# A minibinder against a Methylobacterium Crp/Fnr family transcriptional regulator

Target sequence: MLNPFIQKLGRRFVLSGAEEKALTDASARVRDVPSRTALISEGDVPDHVHLIHRGFACRYKVLPGGGRSIVAFLIPGDFCDLNVSILGEMDHSIGTISSCDVVRICDLNVSILGEMDHSIGTISSCDVVRIPRSVMNDLSGKHPGLNRALQWAGLVDEAILREWLVCMGRRSA

Starting binder: SAEIERLEREVDEALAAGNYMRAAQALHEIIVIYDDRGDDEQFQYYLERFATVMYALEDEYMLNH

All structures and effects on binding described here were computed by a predictive model, and none was measured.

## Around the target's Ile75 and Ile160

The first mutant combined p.Met21Leu in binder helix 2 with p.Tyr55Leu in helix 3. Met21 had rested on the target's Glu163, Trp164 and Cys167, while Tyr55 touched Arg11 and Ile75 and hydrogen-bonded to the Pro76 backbone. Following these substitutions, the binder was predicted to bind more weakly. Leu21 missed Cys167 and Leu55 retained only Ile75, so either could have been responsible.

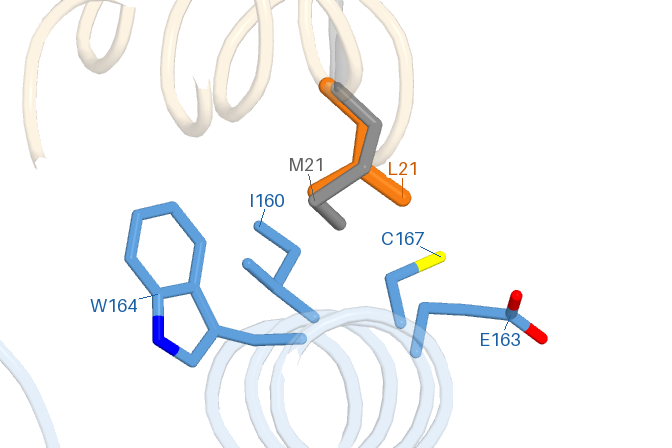
The p.Met21Leu site beside target Ile160, Glu163, Trp164 and Cys167, with the old side chain gray, the new one orange and target residues blue. Only one of the repeated predictions is pictured each time, with dashes for its possible hydrogen bonds; the text counts only contacts that most of the models share.

The substitution p.Tyr55Ile altered the same tyrosine alone. Here, predicted binding suffered. Isoleucine only grazed the target's Arg11 and Ile75 and made no bond to Pro76. Like leucine, it lacked the reach and hydroxyl that probably suited tyrosine to this spot.

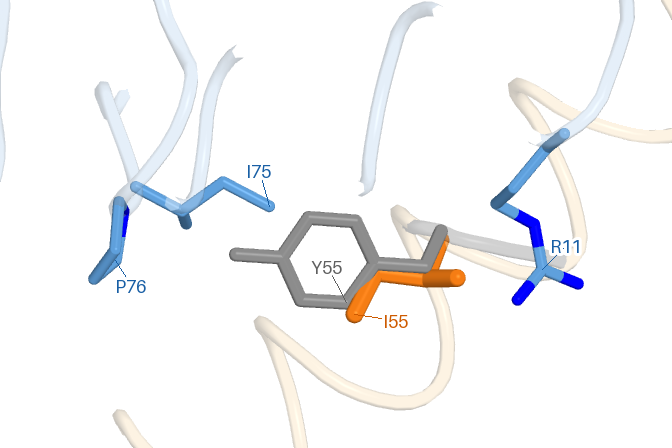
The p.Tyr55Ile site with target Arg11, Ile75 and Pro76.

Next came p.Glu58Lys with p.Tyr61Glu. Glu58 had paired with the target's Lys8 and touched Ile160, but lay near the like-charged Asp78 and Asp157; Tyr61 covered Val156, Ala159 and Ile160. When both were introduced, the computed verdict was impairment. Lys58 paired with both aspartates but now faced Lys8, and Glu61 kept only Ile160. Exchanging one repulsion for another while uncovering nonpolar surface was a plausible cause.

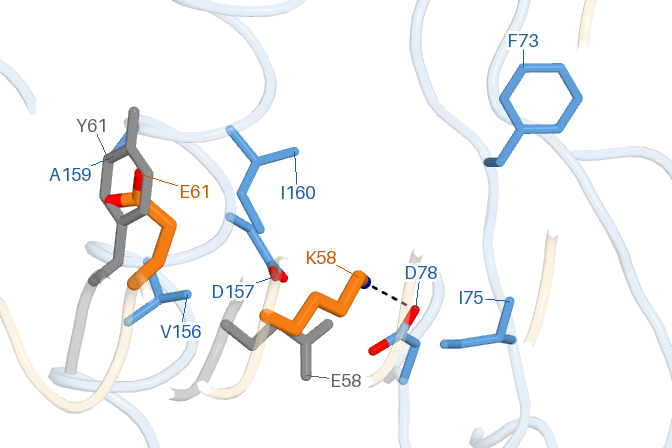
The p.Glu58Lys and p.Tyr61Glu sites with target residues including Asp78, Val156, Asp157 and Ile160.

The substitution p.Ala56Val changed a binder residue with no stable target contact. The outcome was a predicted loss of binding. Valine made no lasting contact either, although binder Leu57 left the target's Ile160 and binder Leu47 gained Phe73. Valine's poorer fit to helices may have mattered, but the contacts offered no clear explanation.

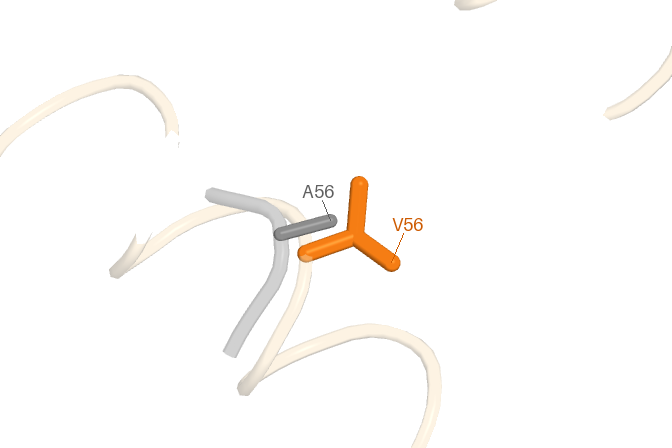
The p.Ala56Val site, with no target residue near enough to draw.

With p.Glu58Trp, an aromatic ring replaced the glutamate lying among the target's Lys8, Asp78 and Asp157. Upon this substitution, the complex was predicted to form more readily, and the mutant became the current lead. Trp58 lay against the target's Lys8, Ala153 and Val156, and binder Tyr55 also reached Lys8. A large neutral side chain probably buried more surface while avoiding the repulsion that either charge had met.

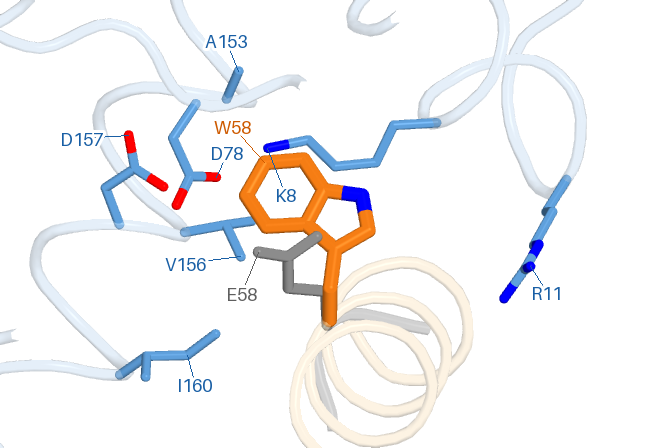
The p.Glu58Trp site with target residues including Lys8, Ala153, Val156 and Asp157.

## The target's Phe56 and Trp164 patches

The substitution p.Leu47Val shortened a helix 3 side chain resting on the target's Phe56. This mutant's engagement with the target was predicted to fade. Val47 still touched Phe56, but binder Phe50 lost the target's Ile75, suggesting that the shorter, branched residue disturbed nearby packing.

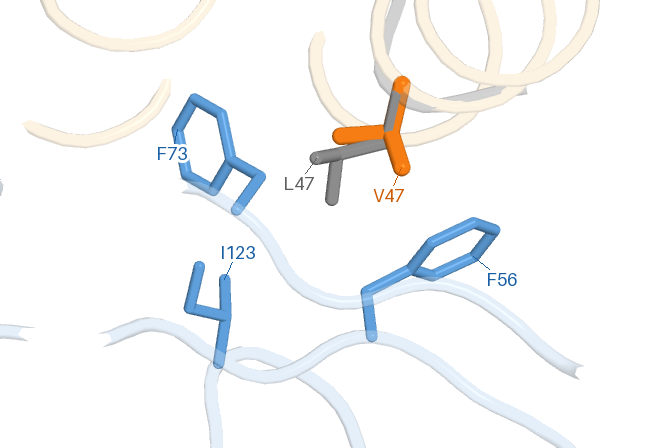
The p.Leu47Val site with target Phe56, Phe73 and Ile123.

Another mutant paired p.Gln25Leu with p.Phe50Tyr. Gln25 had touched the target's Trp164, Cys167, Met168 and Arg171, hydrogen-bonding to the Trp164 backbone; Phe50 sat against Phe73, Ile75 and Trp164. Following these substitutions, the binder was predicted to bind more strongly, and both entered the current lead. Each new residue kept its predecessor's neighbours, though the hydrogen bond disappeared. Leucine may have suited the largely nonpolar surface better, but its contribution could not be separated from the tyrosine's.

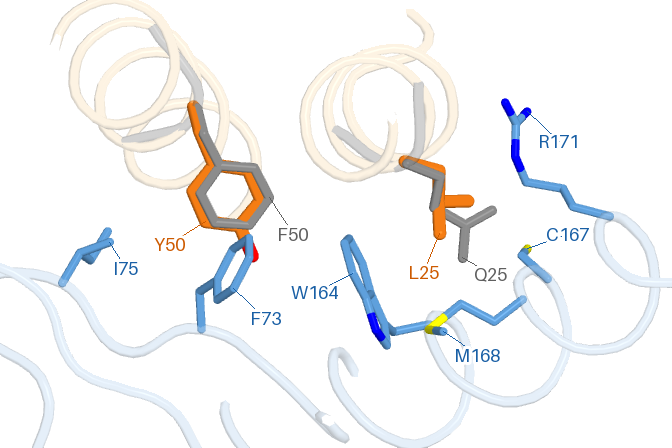
The p.Gln25Leu and p.Phe50Tyr sites with target Phe73, Ile75, Trp164, Cys167, Met168 and Arg171.

The pair p.Leu25Phe and p.Ala51Phe enlarged the new leucine and an alanine that touched the target's Phe56 and Ile75. With these two rings, predicted binding suffered severely. The binder could not be placed reliably on the target, so no contacts could be read. Crowding at one or both positions was a reasonable guess.

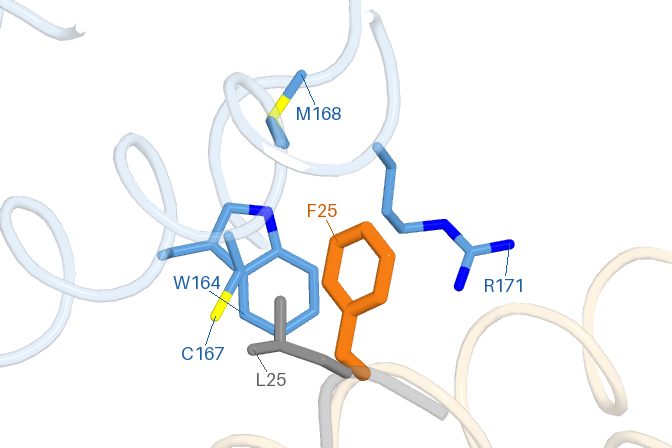
The p.Leu25Phe site with target Trp164, Cys167, Met168 and Arg171.

In p.Leu47Ala with p.Ala51Gly, that same alanine was trimmed, along with Leu47, which by then spanned the target's Phe56, Phe73 and Ile123. The computed verdict was impairment. Ala47 held only Phe56 and Gly51 scarcely reached Ile75, although binder Ile31, Phe43 and Tyr50 gained contact with Phe56. Thinner packing and glycine's tendency to loosen helices could both have contributed.

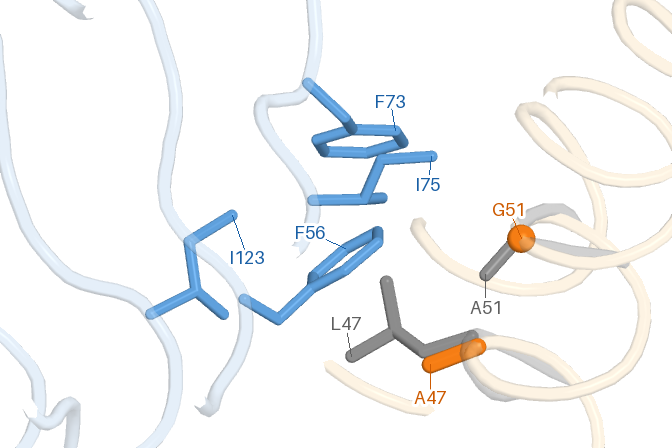
The p.Leu47Ala and p.Ala51Gly sites with target Phe56, Phe73, Ile75 and Ile123.

The substitution p.Leu47Ala was then paired with p.Glu29Tyr, which removed a salt bridge to the target's Arg171. The outcome was no real change in predicted binding, and neither was kept. Ala47 again touched only Phe56, while Tyr29 lay on Met168 and Arg171, and binder Glu3 replaced Glu10 as a partner for that arginine. Either alanine cost little, pointing to glycine in the previous mutant, or the tyrosine compensated for it.

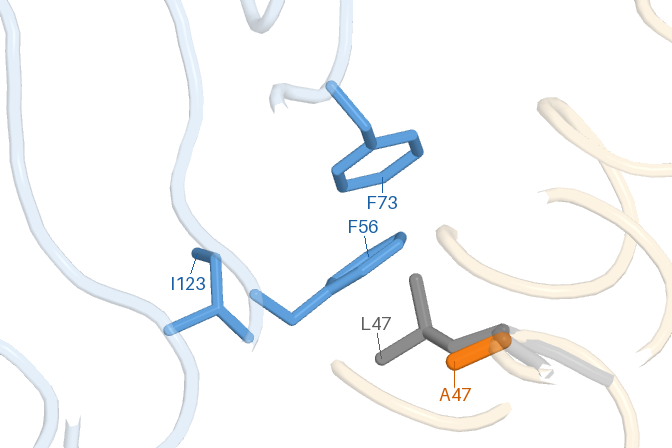
The p.Leu47Ala site with target Phe56, Phe73 and Ile123.

The next mutant joined p.Leu25Phe, beside the target's Trp164, with p.Trp58Met. Trp58 had been touching the target's Lys8, Ala153 and Val156 and hydrogen-bonding to the Lys8 backbone. Upon these substitutions, the complex was predicted to form far less readily. Met58 touched Lys8, Ile75 and Ile160 without that bond, and both Phe25 and binder Glu10 were out of contact with Arg171. Phe25 had now appeared in two large setbacks, which made it suspect, though it was never tested alone.

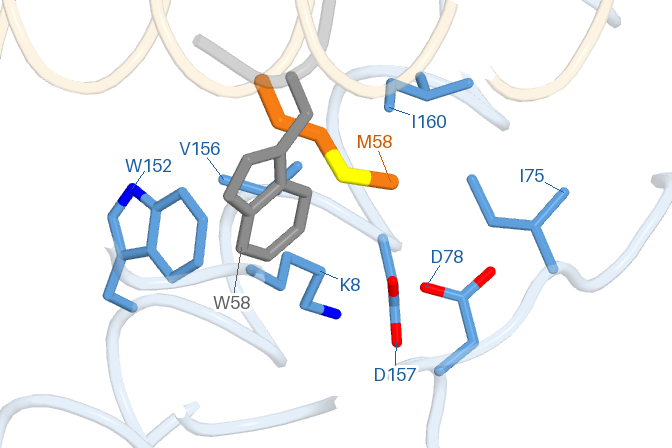
The p.Trp58Met site with target residues including Lys8, Ile75, Val156 and Ile160.

The substitution p.Phe43Thr put a small polar residue in place of a ring resting on the target's Ile123. This mutant's engagement was predicted to intensify, making it the current lead. Thr43 hardly reached Ile123, yet binder Asp35 gained a salt bridge to the target's Arg68, Gln44 met Phe56, and Met21 met Ile160. Removing bulk may have let the helices settle better, so that the benefit arose elsewhere.

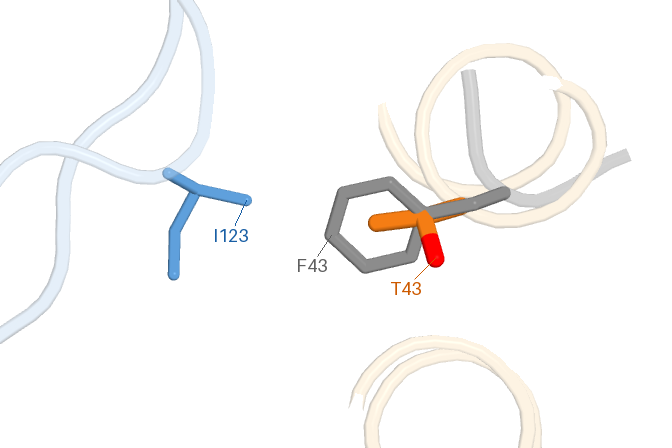
The p.Phe43Thr site with target Ile123.

With p.Leu47Phe, the leucine contacting the target's Phe56, Phe73 and Ile123 was enlarged. Following this substitution, the binder was predicted to bind more weakly. Phe47 kept all three partners, but binder Glu48 lost Phe56. The ring apparently added bulk without finding new partners.

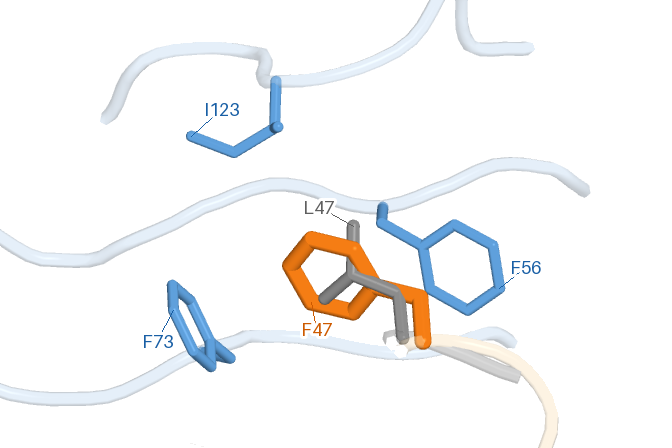
The p.Leu47Phe site with target Phe56, Phe73 and Ile123.

## The centre and the polar rim

The substitution p.Met54Arg replaced a helix 3 methionine that only brushed the target's Ile75 and Ile160. Predicted binding was essentially unaffected, and the current lead stood. Arg54 lay against both isoleucines, paired with Asp78 and hydrogen-bonded to the Phe73 backbone. The cost of drawing a charge out of water, along with losses such as binder Glu10's bridge to Arg171, may have cancelled these gains.

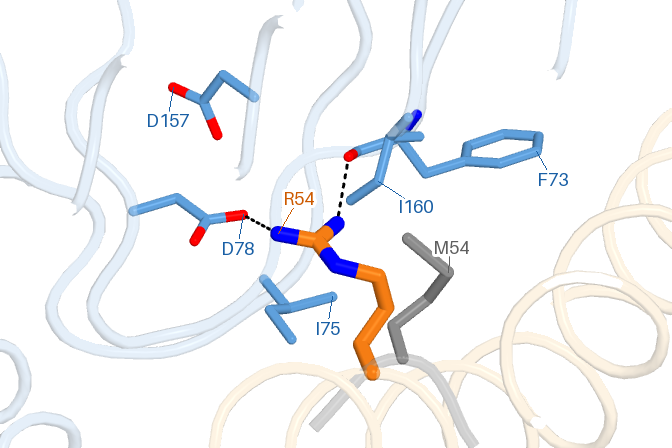
The p.Met54Arg site with target Phe73, Ile75, Asp78, Asp157 and Ile160.

Another mutant combined p.His28Asn, at a histidine touching the target's Phe73 and Trp164, with p.Leu47Ile in the Phe56 patch. When these were introduced, the computed verdict was impairment. Asn28 kept both neighbours, while Ile47 held Phe56 and Phe73 but lost Ile123. Branching near the backbone, as with Val47, may have fitted poorly, though losing the histidine ring could also have mattered.

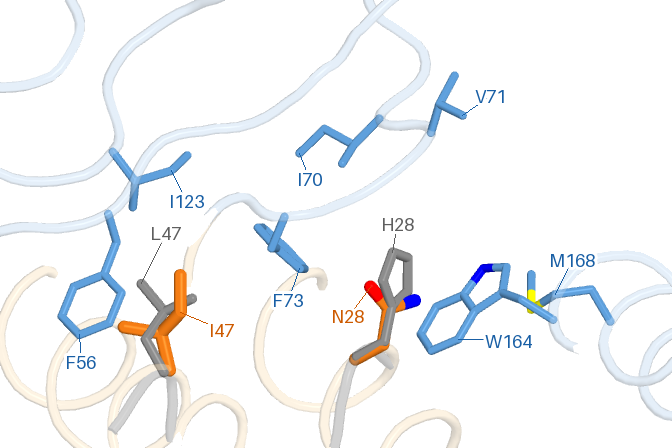
The p.His28Asn and p.Leu47Ile sites with target residues including Phe56, Phe73, Ile123 and Trp164.

The substitution p.Met54Trp revisited the methionine near the target's Ile75 and Ile160. The outcome was no real change in predicted binding, so methionine stayed. Trp54 touched both isoleucines and Trp164. As with arginine, extra contacts brought no advantage, suggesting a permissive position.

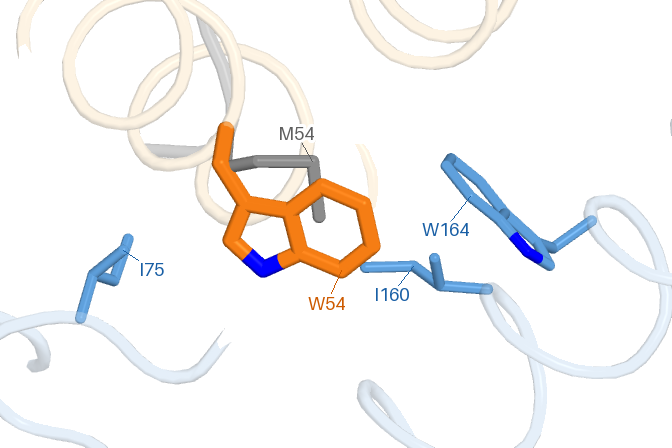
The p.Met54Trp site with target Ile75, Ile160 and Trp164.

With p.Leu25Ala, the side chain spanning the target's Trp164, Cys167, Met168 and Arg171 was cut back. The complex was predicted to form about as readily, and leucine was retained. Ala25 touched only Arg171. Leucine's packing therefore seemed dispensable, and the earlier gain may have come from Tyr50 or from removing glutamine.

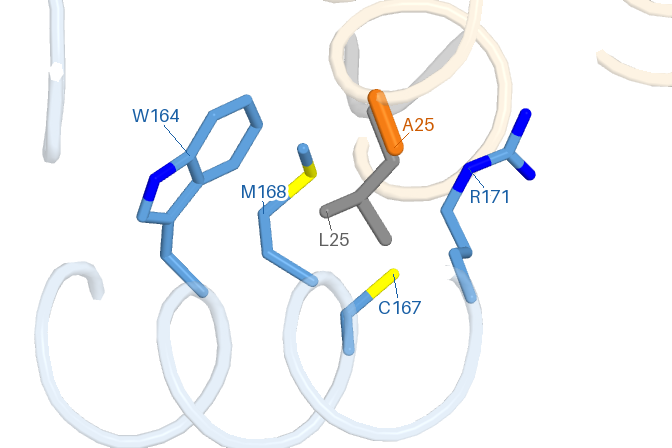
The p.Leu25Ala site with target Trp164, Cys167, Met168 and Arg171.

The substitution p.Asp35Glu lengthened a helix 2 acid that bridged the target's Arg36 and Arg68. This mutant's predicted engagement remained steady, and it was not adopted. Glu35 kept Arg68 and exchanged Arg36 for contact with Ile123, apparently an even trade.

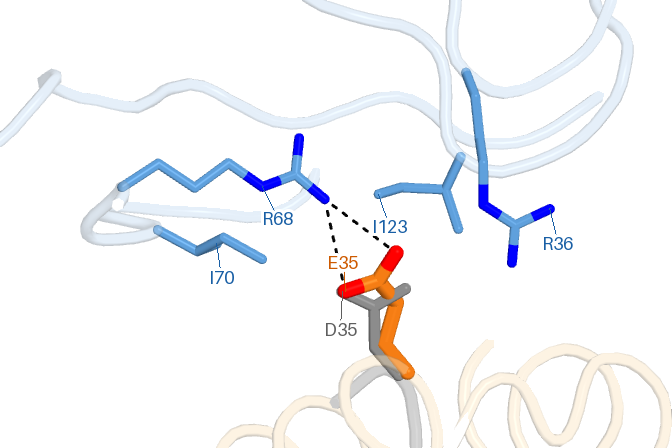
The p.Asp35Glu site with target Arg36, Arg68, Ile70 and Ile123.

## The assembled interface

The best design carried p.Gln25Leu, p.Phe43Thr, p.Phe50Tyr and p.Glu58Trp. It was predicted to bind far better than the starting binder, with a confidently modelled interface.

Its sequence: SAEIERLEREVDEALAAGNYMRAALALHEIIVIYDDRGDDEQTQYYLERYATVMYALWDEYMLNH

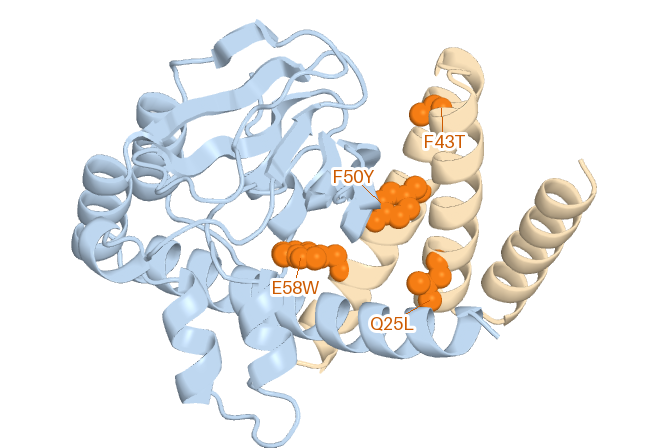
The final complex, with the target pale blue, the binder pale orange and side chains differing from the start shown as orange spheres.

The predictions favored a broad nonpolar face anchored on binder helix 3. They called for tryptophan at 58, against the target's Lys8, Ala153 and Val156; tyrosine at 55, reaching the Pro76 backbone; and leucine at 47, across Phe56, Phe73 and Ile123. Binder Tyr50 and His28 lay against the target's Phe73 and Trp164, though neither was tested alone. Small, polar threonine was preferred to phenylalanine at binder position 43, while 25 accepted leucine or alanine and 54 tolerated varied large residues. At the rim, binder Glu10 and Glu29 met the target's Arg171, and either acid at 35 served Arg68.

The predictions argued against a charge at binder position 58, leucine or isoleucine at 55, valine at 56, and valine or phenylalanine at 47. On evidence from paired substitutions only, they also disfavored isoleucine at 47, phenylalanine at 25 and replacing Ala51 with glycine or phenylalanine.